The target was a transposase family protein from Hyphomicrobiales, possibly a single domain of it.

Target sequence: MISRSKLARLSERNQHHGDQVSSVVPDPGRMIVERSDESNGVIIVSARAAVDRRSCPLCNRMSDRVHSRYVRKIADLPCAGTKVQLRLSARRFICEMTFCRRRIFVERFRELVVPERSRRTARLDTVVHHLGLALGGRPAAAFAKRLMIPVSNDTLIVSANFSAPSVFE

Its site combined arginine-rich loops (Arg101 to Arg103, Arg108, Arg110), a nonpolar patch on the strands (Ile104, Val106) and a C-terminal tail bearing Phe168. The binder was a three-helix miniprotein of 84 residues.

Starting sequence: NERELVFEQLEQLEDDVDELAREASSRGMARGARVLRTLLSSIRDYRRANENADVDVDAVWSVFYDHYEEFMDLKEDYERVVRQ

Backbone model:
Amino acid sequence: MISRSKLARLSERNQHHGDQVSSVVPDPGRMIVERSDESNGVIIVSARAAVDRRSCPLCNRMSDRVHSRYVRKIADLPCAGTKVQLRLSARRFICEMTFCRRRIFVERFRELVVPERSRRTARLDTVVHHLGLALGGRPAAAFAKRLMIPVSNDTLIVSANFSAPSVFE
Amino acid sequence: NERELVFEQLEQLEDDVDELAREASSRGMARGARVLRTLLSSIRDYRRANENADVDVDAVWSVFYDHYEEFMDLKEDYERVVRQ
């Protein structure tokens, strides 16, 4: 039978393990790590934003009314030679302002993921970018594989050529 | 009604995309306006094909969110450029 003090120590170990993985998550003071596991050679970090509310992108009023949730799978920098995948619990909010035509808006993770639809963290994108510039597509892909960075040749070729201006410039 | 809500949100997204496309066009941003009009057509075609069909509402939400994210990325990029 496991005593209450043993349960507390087990909880501390799980929290300590989560804290180790939290040190590899960008901006950990704004994210809460809910769980970390290692499966099939990948560290899987489940996280969410620490804030309870987000601003409507149209009217800028805060909402804490959650319509629904979904999970985003985002590759991050490897930790100690092991691939890392973030699983972000993202929220969709209801804008309750009656004057605002936006009723549903989606939580964005601006500093963690740029652009928002990326399948990689901003810091991983930076590394992928530099590998593509330094080595070119195929050599960069081979090296990325040895570093446990999950990218394709096509991604590295595109990253090396990303000086293209905005469609609005 | 959740079905009514998601199709209403698709229609609102169309209006937002169209508005930004018109703004971009008025500033001479021809490529940006074209990209926005292509997005608009994609949203509009989907909504018109599906608003009276027997569809899985969760699938409609998924389509809405994909277009919403594309629009928001374009809008943020537009605003960044306009502020320069």
């Amino acid at each position: 039978m496991i005593s209450r003090s043993k349960l507390a120590r087990l909880s501390e170990r799980n929290q300590h393990h989560g804290d180790q993985v939290s040190s590899v998550v960008p901006d950990p003071g704004r994210m809460i790590v809910e769980r970390s596991d290692e499966s099939n050679g990948v560290i899987i970090v489940s996280a969410r934003a620490a804030v309870d509310r987000r601003s409507c992108p149209l009217c800028n009023r805060m909402s804490d009314r959650v319509h629904s949730r979904y999970v985003r799978k985002i590759a991050d920098l490897p930790c100690a030679g092991t691939k890392v995948q973030l699983r972000l619990s993202a929220r969709r909010f209801i804008c309750e302002m009656t004057f605002c035509r936006r009723r549903i808006f989606v939580e964005r993770f601006r500093e963690l993921v740029v652009p928002e639809r990326s399948r990689r963290t901003a810091r991983l994108d930076t590394v992928v970018h530099h590998l593509g510039l330094a080595l070119g597509g195929r050599p960069a892909a081979a090296f990325a594989k040895r570093l446990m960075i999950p990218v394709s040749n096509d991604t590295l070729i595109v990253s090396a050529n990303f000086s293209a201006p905005s469609v609005f410039e | 009604n959740e079905r009514e809500l998601v199709f209403e949100q698709l229609e609102q997204l169309e209006d937002d995309v169209d508005e930004l496309a018109r703004e971009a066009s008025s500033r001479g941003m021809a490529r940006g306006a074209r990209v926005l009009r292509t997005l608009l057509s994609s949203i509009r075609d989907y909504r018109r094909a599906n608003e009276n069909a027997d569809v899985d509402v969760d699938a409609v939400w998924s389509v809405f969110y994909d277009h919403y994210e594309e629009f928001m990325d374009l809008k943020e990029d537009y605003e960044r450029v306009v502020r320069q």

All structures and binding effects described here were computed rather than measured and, however plausible, remain predictions. Each mutant was made from, and compared with, the running best binder.

The first mutant carried Tyr68→Asp and Glu76→Asp in helix 3. Tyr68 had lain against target Arg102, Phe105 and Val106, hydrogen-bonding to the Val106 backbone, while Glu76 had paired with target Arg108 and Arg110. The ranking was essentially unchanged, so the starting design stayed. Asp68 formed a salt bridge with target Arg102 and Asp76 kept only Arg108, so gains and losses may have cancelled.

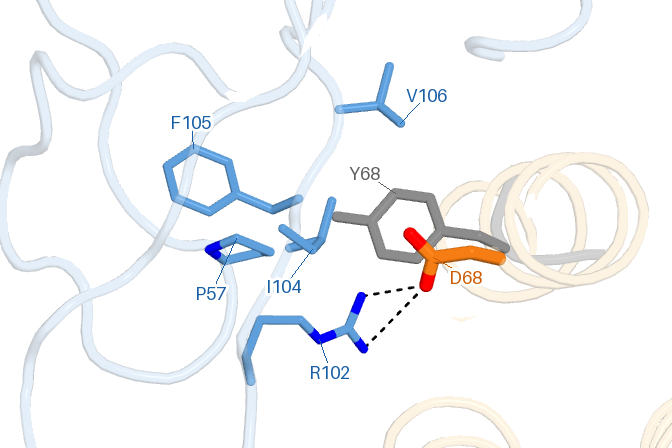
Tyr68→Asp, with the old side chain in gray, the new in orange, and target residues including Arg102 and Val106 in blue. In every panel, a dashed line is a polar contact in that particular model; the text follows the consensus of the predictions, so the two can differ.

Next came Asp16→Gly in helix 1, Glu76→Gly and, at the C-terminus, Gln84→Arg. Asp16 had formed salt bridges with target Arg101 and Arg102, and Glu76 with Arg108 and Arg110; Gln84 had grazed target Glu169. The mutant ranked worse and could not be placed reliably. Glycine probably cost both charge pairing and helix stability.

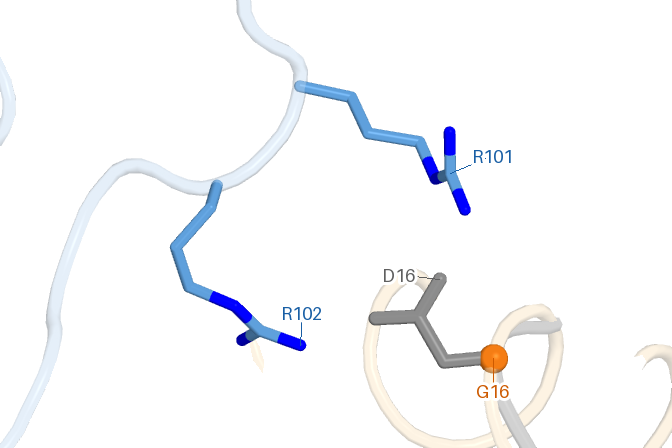
Asp16→Gly, overlaid on the earlier pose beside target Arg101 and Arg102.

Asp16→Glu was combined with Tyr65→Phe in helix 3, where the tyrosine had rested on target Arg92, Ile104 and Val106. Predicted affinity rose sharply, making this the running best. Glu16 paired with target Arg102 alone, and Phe65 kept the tyrosine's partners. Shedding a hydroxyl may have suited that largely nonpolar patch, but the contacts hardly explained so large a gain, and neither mutation was tested alone.

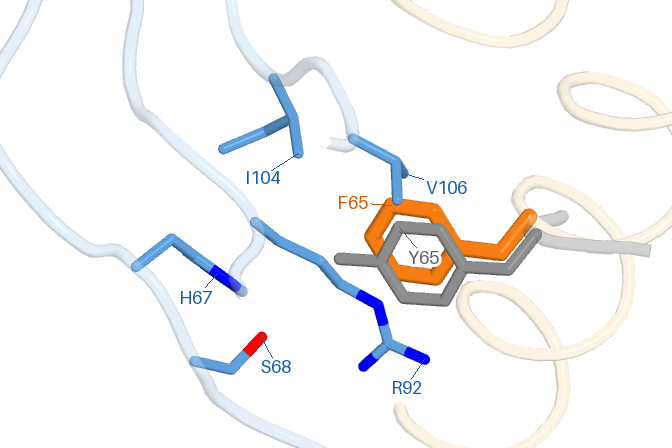
Tyr65→Phe beside target Arg92, Ile104 and Val106.

Ala24→Met, Arg31→Lys and Leu74→Arg altered one position in each helix. Ala24 and Leu74 had flanked target Phe168, and Arg31 had hydrogen-bonded to the backbone of target Glu169. The predicted effect was strongly negative, with no dependable binding mode. Extra bulk and charge plausibly disrupted the pocket around the target's ring.

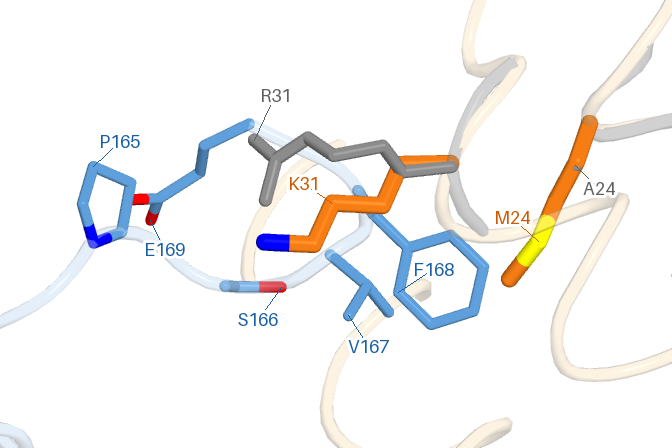
Arg31→Lys and Ala24→Met, overlaid on the earlier pose along target Pro165 to Glu169.

Gln9→Glu was paired with Gln84→Tyr. From helix 1, Gln9 had hydrogen-bonded to the backbone of target Arg101, Arg103 and Ile104, whereas Gln84 had only brushed Glu169. This mutant ranked far worse, and its placement was uncertain. Glutamate cannot donate hydrogen bonds to backbone carbonyls, which may have outweighed any attraction to the arginines.

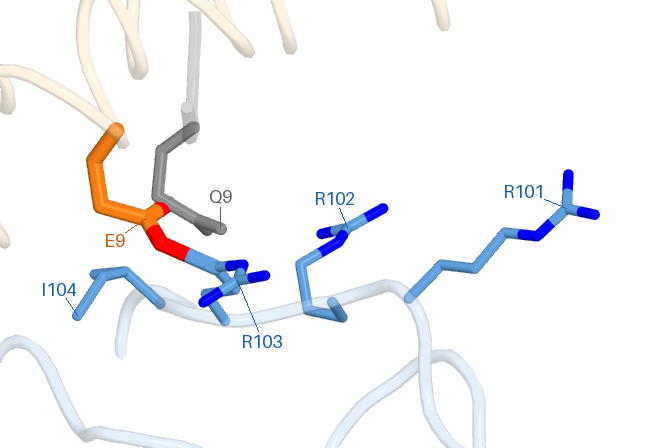
Gln9→Glu beside target Arg101 to Ile104.

Tyr78→Asn replaced a helix 3 ring that had leaned on target Phe168. Predicted affinity fell steeply, and no convincing complex emerged. Because the mutation stood alone, the loss could be assigned to it: a small polar side chain probably left the pocket incomplete.

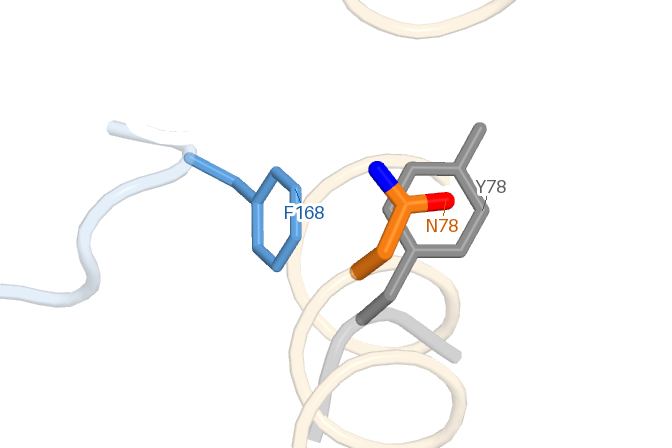
Tyr78→Asn beside target Phe168.

Another mutant combined Asp15→Pro in helix 1, Arg31→Tyr in helix 2 and Glu69→Ala in helix 3. Asp15 had paired with target Arg101, Arg31 had held the target's Glu169 backbone, and Glu69 had paired with target Arg108 near Glu116 and Arg117. It ranked far worse. No trustworthy contacts were obtained, but a helix-breaking proline and the removal of salt bridges were both likely liabilities.

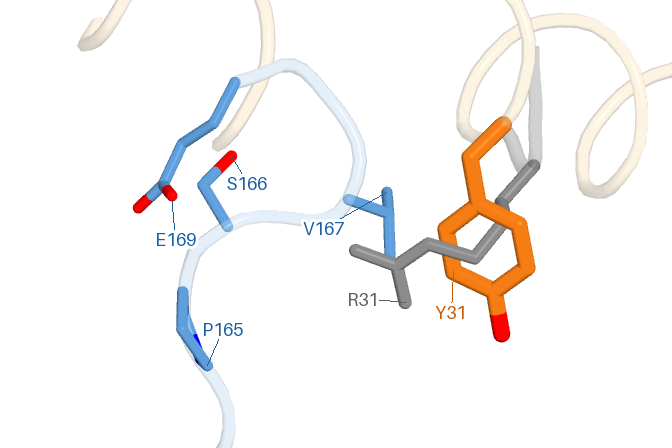
Arg31→Tyr near target Val167 and Glu169.

Leu13→Glu in helix 1 accompanied Asp73→Pro in helix 3. Leu13 had scarcely reached target Arg102, while Asp73 had engaged target Arg108, Arg117 and the Glu116 backbone. The predicted effect was strongly negative, leaving the binder's position unresolved. A mid-helix proline, or a charge replacing leucine, could have damaged the fold itself.

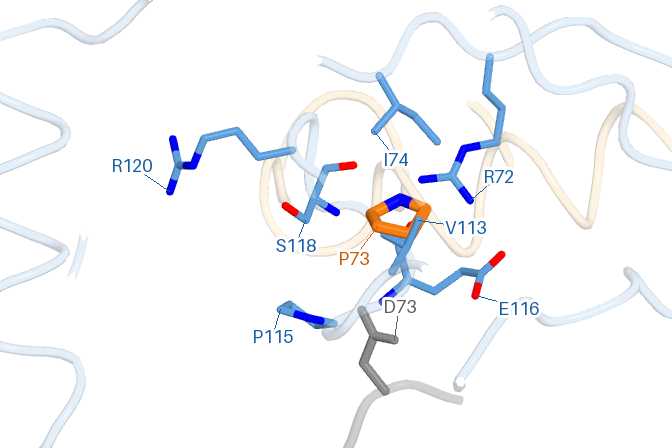
Asp73→Pro, overlaid on the earlier pose near target Pro115, Glu116 and Ser118.

Tyr68→Asp was then tried alone, again removing the ring from target Arg102, Phe105 and Val106. The mutant ranked better and became the running best. Asp68 formed a salt bridge with target Arg102, which apparently outweighed the lost packing and a hydrogen bond lost between binder Gln9 and target Ile104. Its earlier neutral showing had come with Asp76 and without Glu16 and Phe65, suggesting that context mattered.

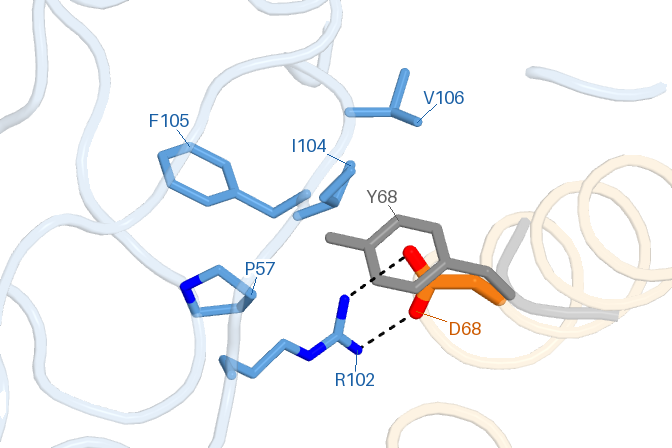
Tyr68→Asp beside target Arg102, Phe105 and Val106.

Ser26→Ala changed a helix 1 residue with no persistent target partner, and Glu70→Arg a helix 3 residue that had skimmed target Arg117. Predicted affinity held about level, and neither mutation was kept. Ala26 made no lasting contact, and Arg70 sat near the like-charged target Arg117. Both positions seemed peripheral enough to tolerate change.

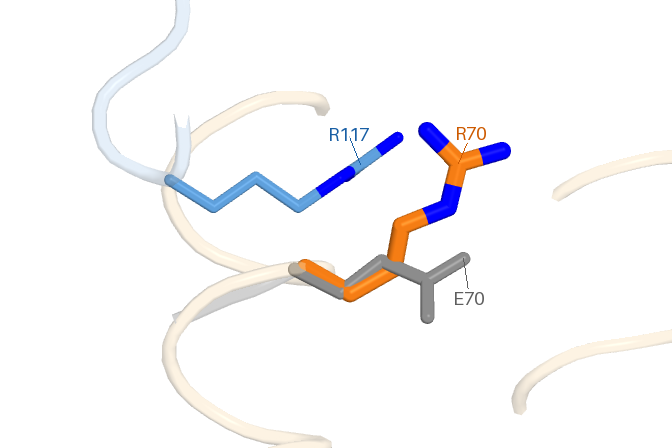
Glu70→Arg near target Arg117.

Glu70→Arg returned with Ser62→Gly and Glu76→Asp, all in helix 3. Ser62 had lacked a regular target contact, and Glu76 had packed and paired with target Arg108. The predicted effect was positive, and all three mutations entered the running best. Gly62 and Arg70 made no stable target contacts, but Asp76 bridged target Arg108 and Arg110 and touched Pro115. The shorter acid may have fitted better here, although no mutant isolated it.

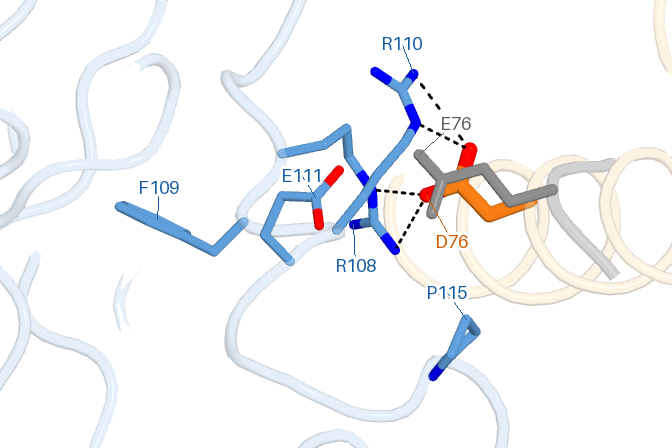
Glu76→Asp among target Arg108, Arg110 and Pro115.

Met72→Arg, Asp77→Gln and Val81→Phe also lay in helix 3. Met72 had contacted target Pro57 and Arg108; Asp77, target Glu116, Ser166 and Phe168; and Val81, target Phe168 and Glu169. The mutant ranked far worse and found no well-defined position. Repulsion from target Arg108, a lost hydrogen bond to Ser166 or crowding at Phe168 could each have contributed.

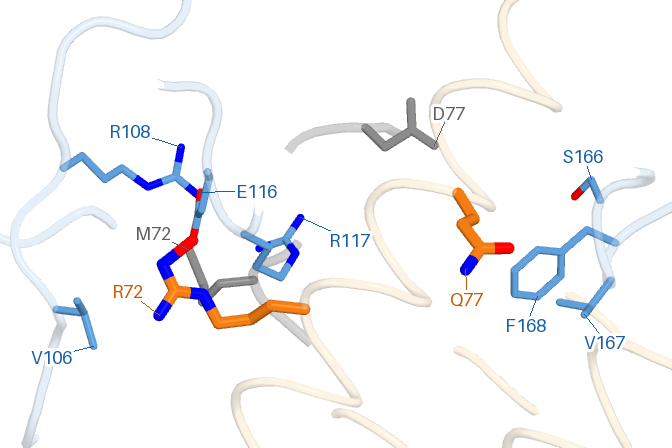
Met72→Arg and Asp77→Gln near target Arg108, Glu116, Ser166 and Phe168.

Gln9→Arg replaced the amide bonded to the backbone of target Arg101 and Arg103, while Arg80→Ser replaced the helix 3 salt-bridge partner of target Glu169. Predicted affinity fell sharply. The complex was too uncertain to interpret, but an arginine facing an arginine-rich loop was probably repelled.

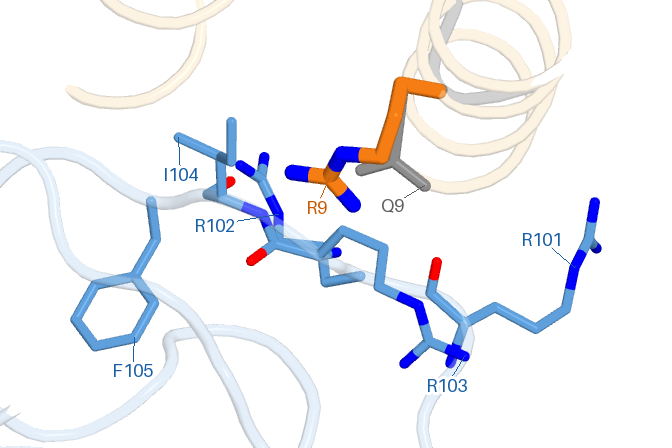
Gln9→Arg, overlaid on the earlier pose beside target Arg101 to Phe105.

Gln9→Met changed the same backbone-binding residue, alongside Gln84→Met at the fringe of target Glu169. The predicted effect was strongly negative. Met9 nestled against target Arg103 and Ile104 without the hydrogen bonds, and Met84 had no consistent partner. Packing apparently could not substitute for the amide, a reading that also fitted the glutamate and arginine mutants, though each carried a second mutation.

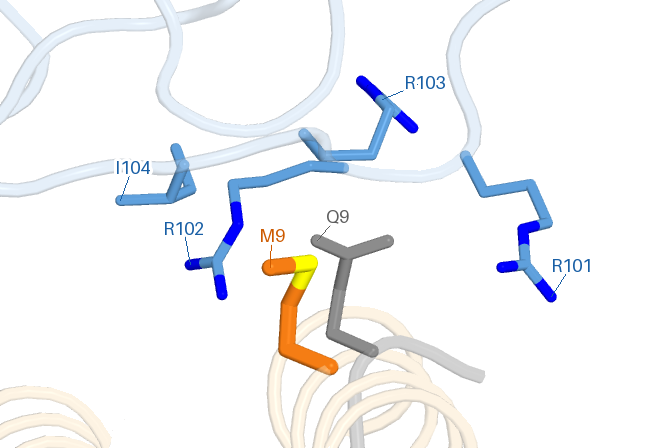
Gln9→Met beside target Arg101 to Ile104.

Glu16→Tyr and Asp68→Gly replaced acids that had both paired with target Arg102; Glu16 had also touched target Leu58. This mutant ranked far worse, with no credible docking arrangement. Leaving that arginine without its acidic partners was a likely cause.

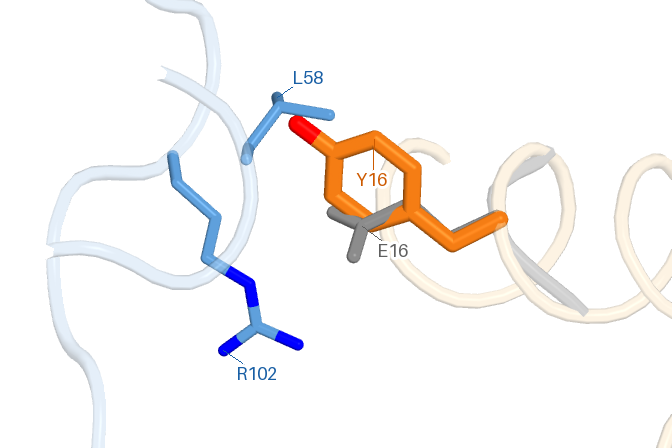
Glu16→Tyr, overlaid on the earlier pose near target Leu58 and Arg102.

Met29→Ala, in a loop, was joined by the reversion Asp68→Tyr and by Lys75→Ile in helix 3. Met29 had covered target Phe168, Asp68 had paired with target Arg102, and Lys75 had just reached target Pro57. Predicted affinity fell greatly, and the binding geometry was unclear. Since earlier designs had accommodated Tyr68, the thinner pocket wall or the change at position 75 probably contributed.

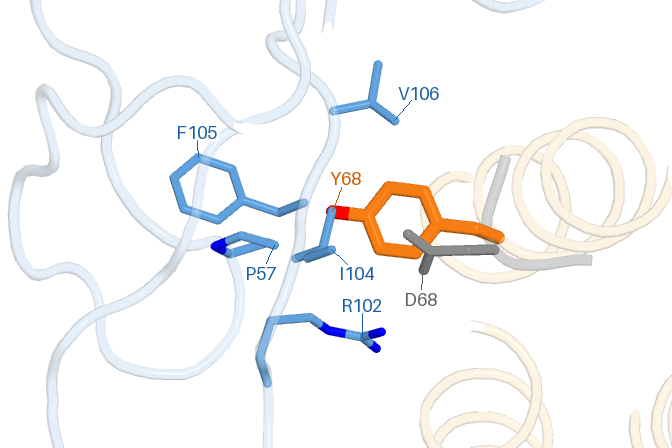
Asp68→Tyr beside target Pro57, Arg102 and Val106.

Glu16→Met and Asp73→Ala were combined with Val35→Ala in helix 2. Glu16 had engaged target Leu58 and Arg102, Asp73 target Arg108 and Pro115, and Val35 had lightly touched target Val167. The mutant ranked worse. Met16 lay against target Leu58 and Arg101, Ala73 only grazed target Arg117, and Ala35 had no lasting contact. The missing salt bridges probably cost more than the new packing returned.

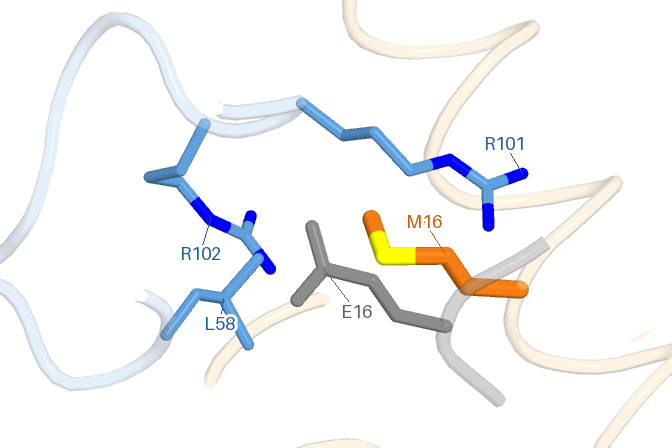
Glu16→Met beside target Leu58, Arg101 and Arg102.

The best design overall carried Asp16→Glu, Ser62→Gly, Tyr65→Phe, Tyr68→Asp, Glu70→Arg and Glu76→Asp. It ranked far better than the start, and its interface was predicted with confidence.

Final sequence: NERELVFEQLEQLEDEVDELAREASSRGMARGARVLRTLLSSIRDYRRANENADVDVDAVWGVFFDHDERFMDLKDDYERVVRQ

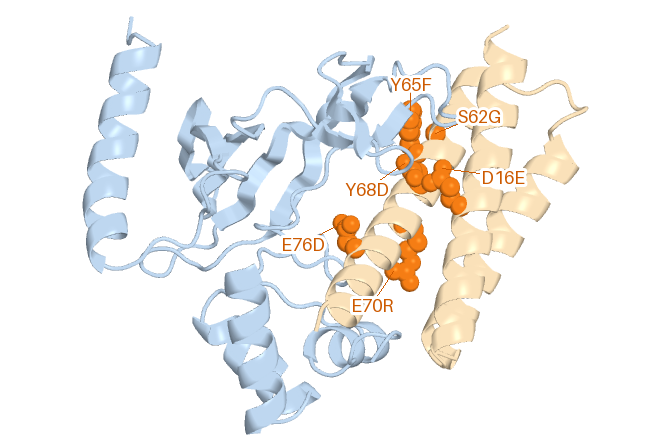
The final complex, with the target in pale blue, the binder in pale orange and side chains that differ from the start as orange spheres.

Taken together, the predictions favored a binder that met the target's arginines with acids: Asp15 for target Arg101, Glu16 and Asp68 for Arg102, Asp73 for Arg108, and Asp76 for Arg108 and Arg110. Position 9 was the exception, where a neutral glutamine bonded to the loop's backbone. They also favored binder Trp61 and Phe65 over target Ile104, Met72 against target Pro57, and Arg80 opposite target Glu169. Target Phe168 was held in a largely nonpolar pocket of binder Ala24, Met29, Leu36, Leu74, Tyr78 and Val81.

The evidence was most direct for Asp68 and Tyr78, the only positions mutated singly. The combined mutants argued against replacing Gln9, putting proline in the helices, stripping away the paired acids, pointing positive charge at the target's Arg101 to Arg110 stretch, or making the pocket for target Phe168 polar, crowded or incomplete.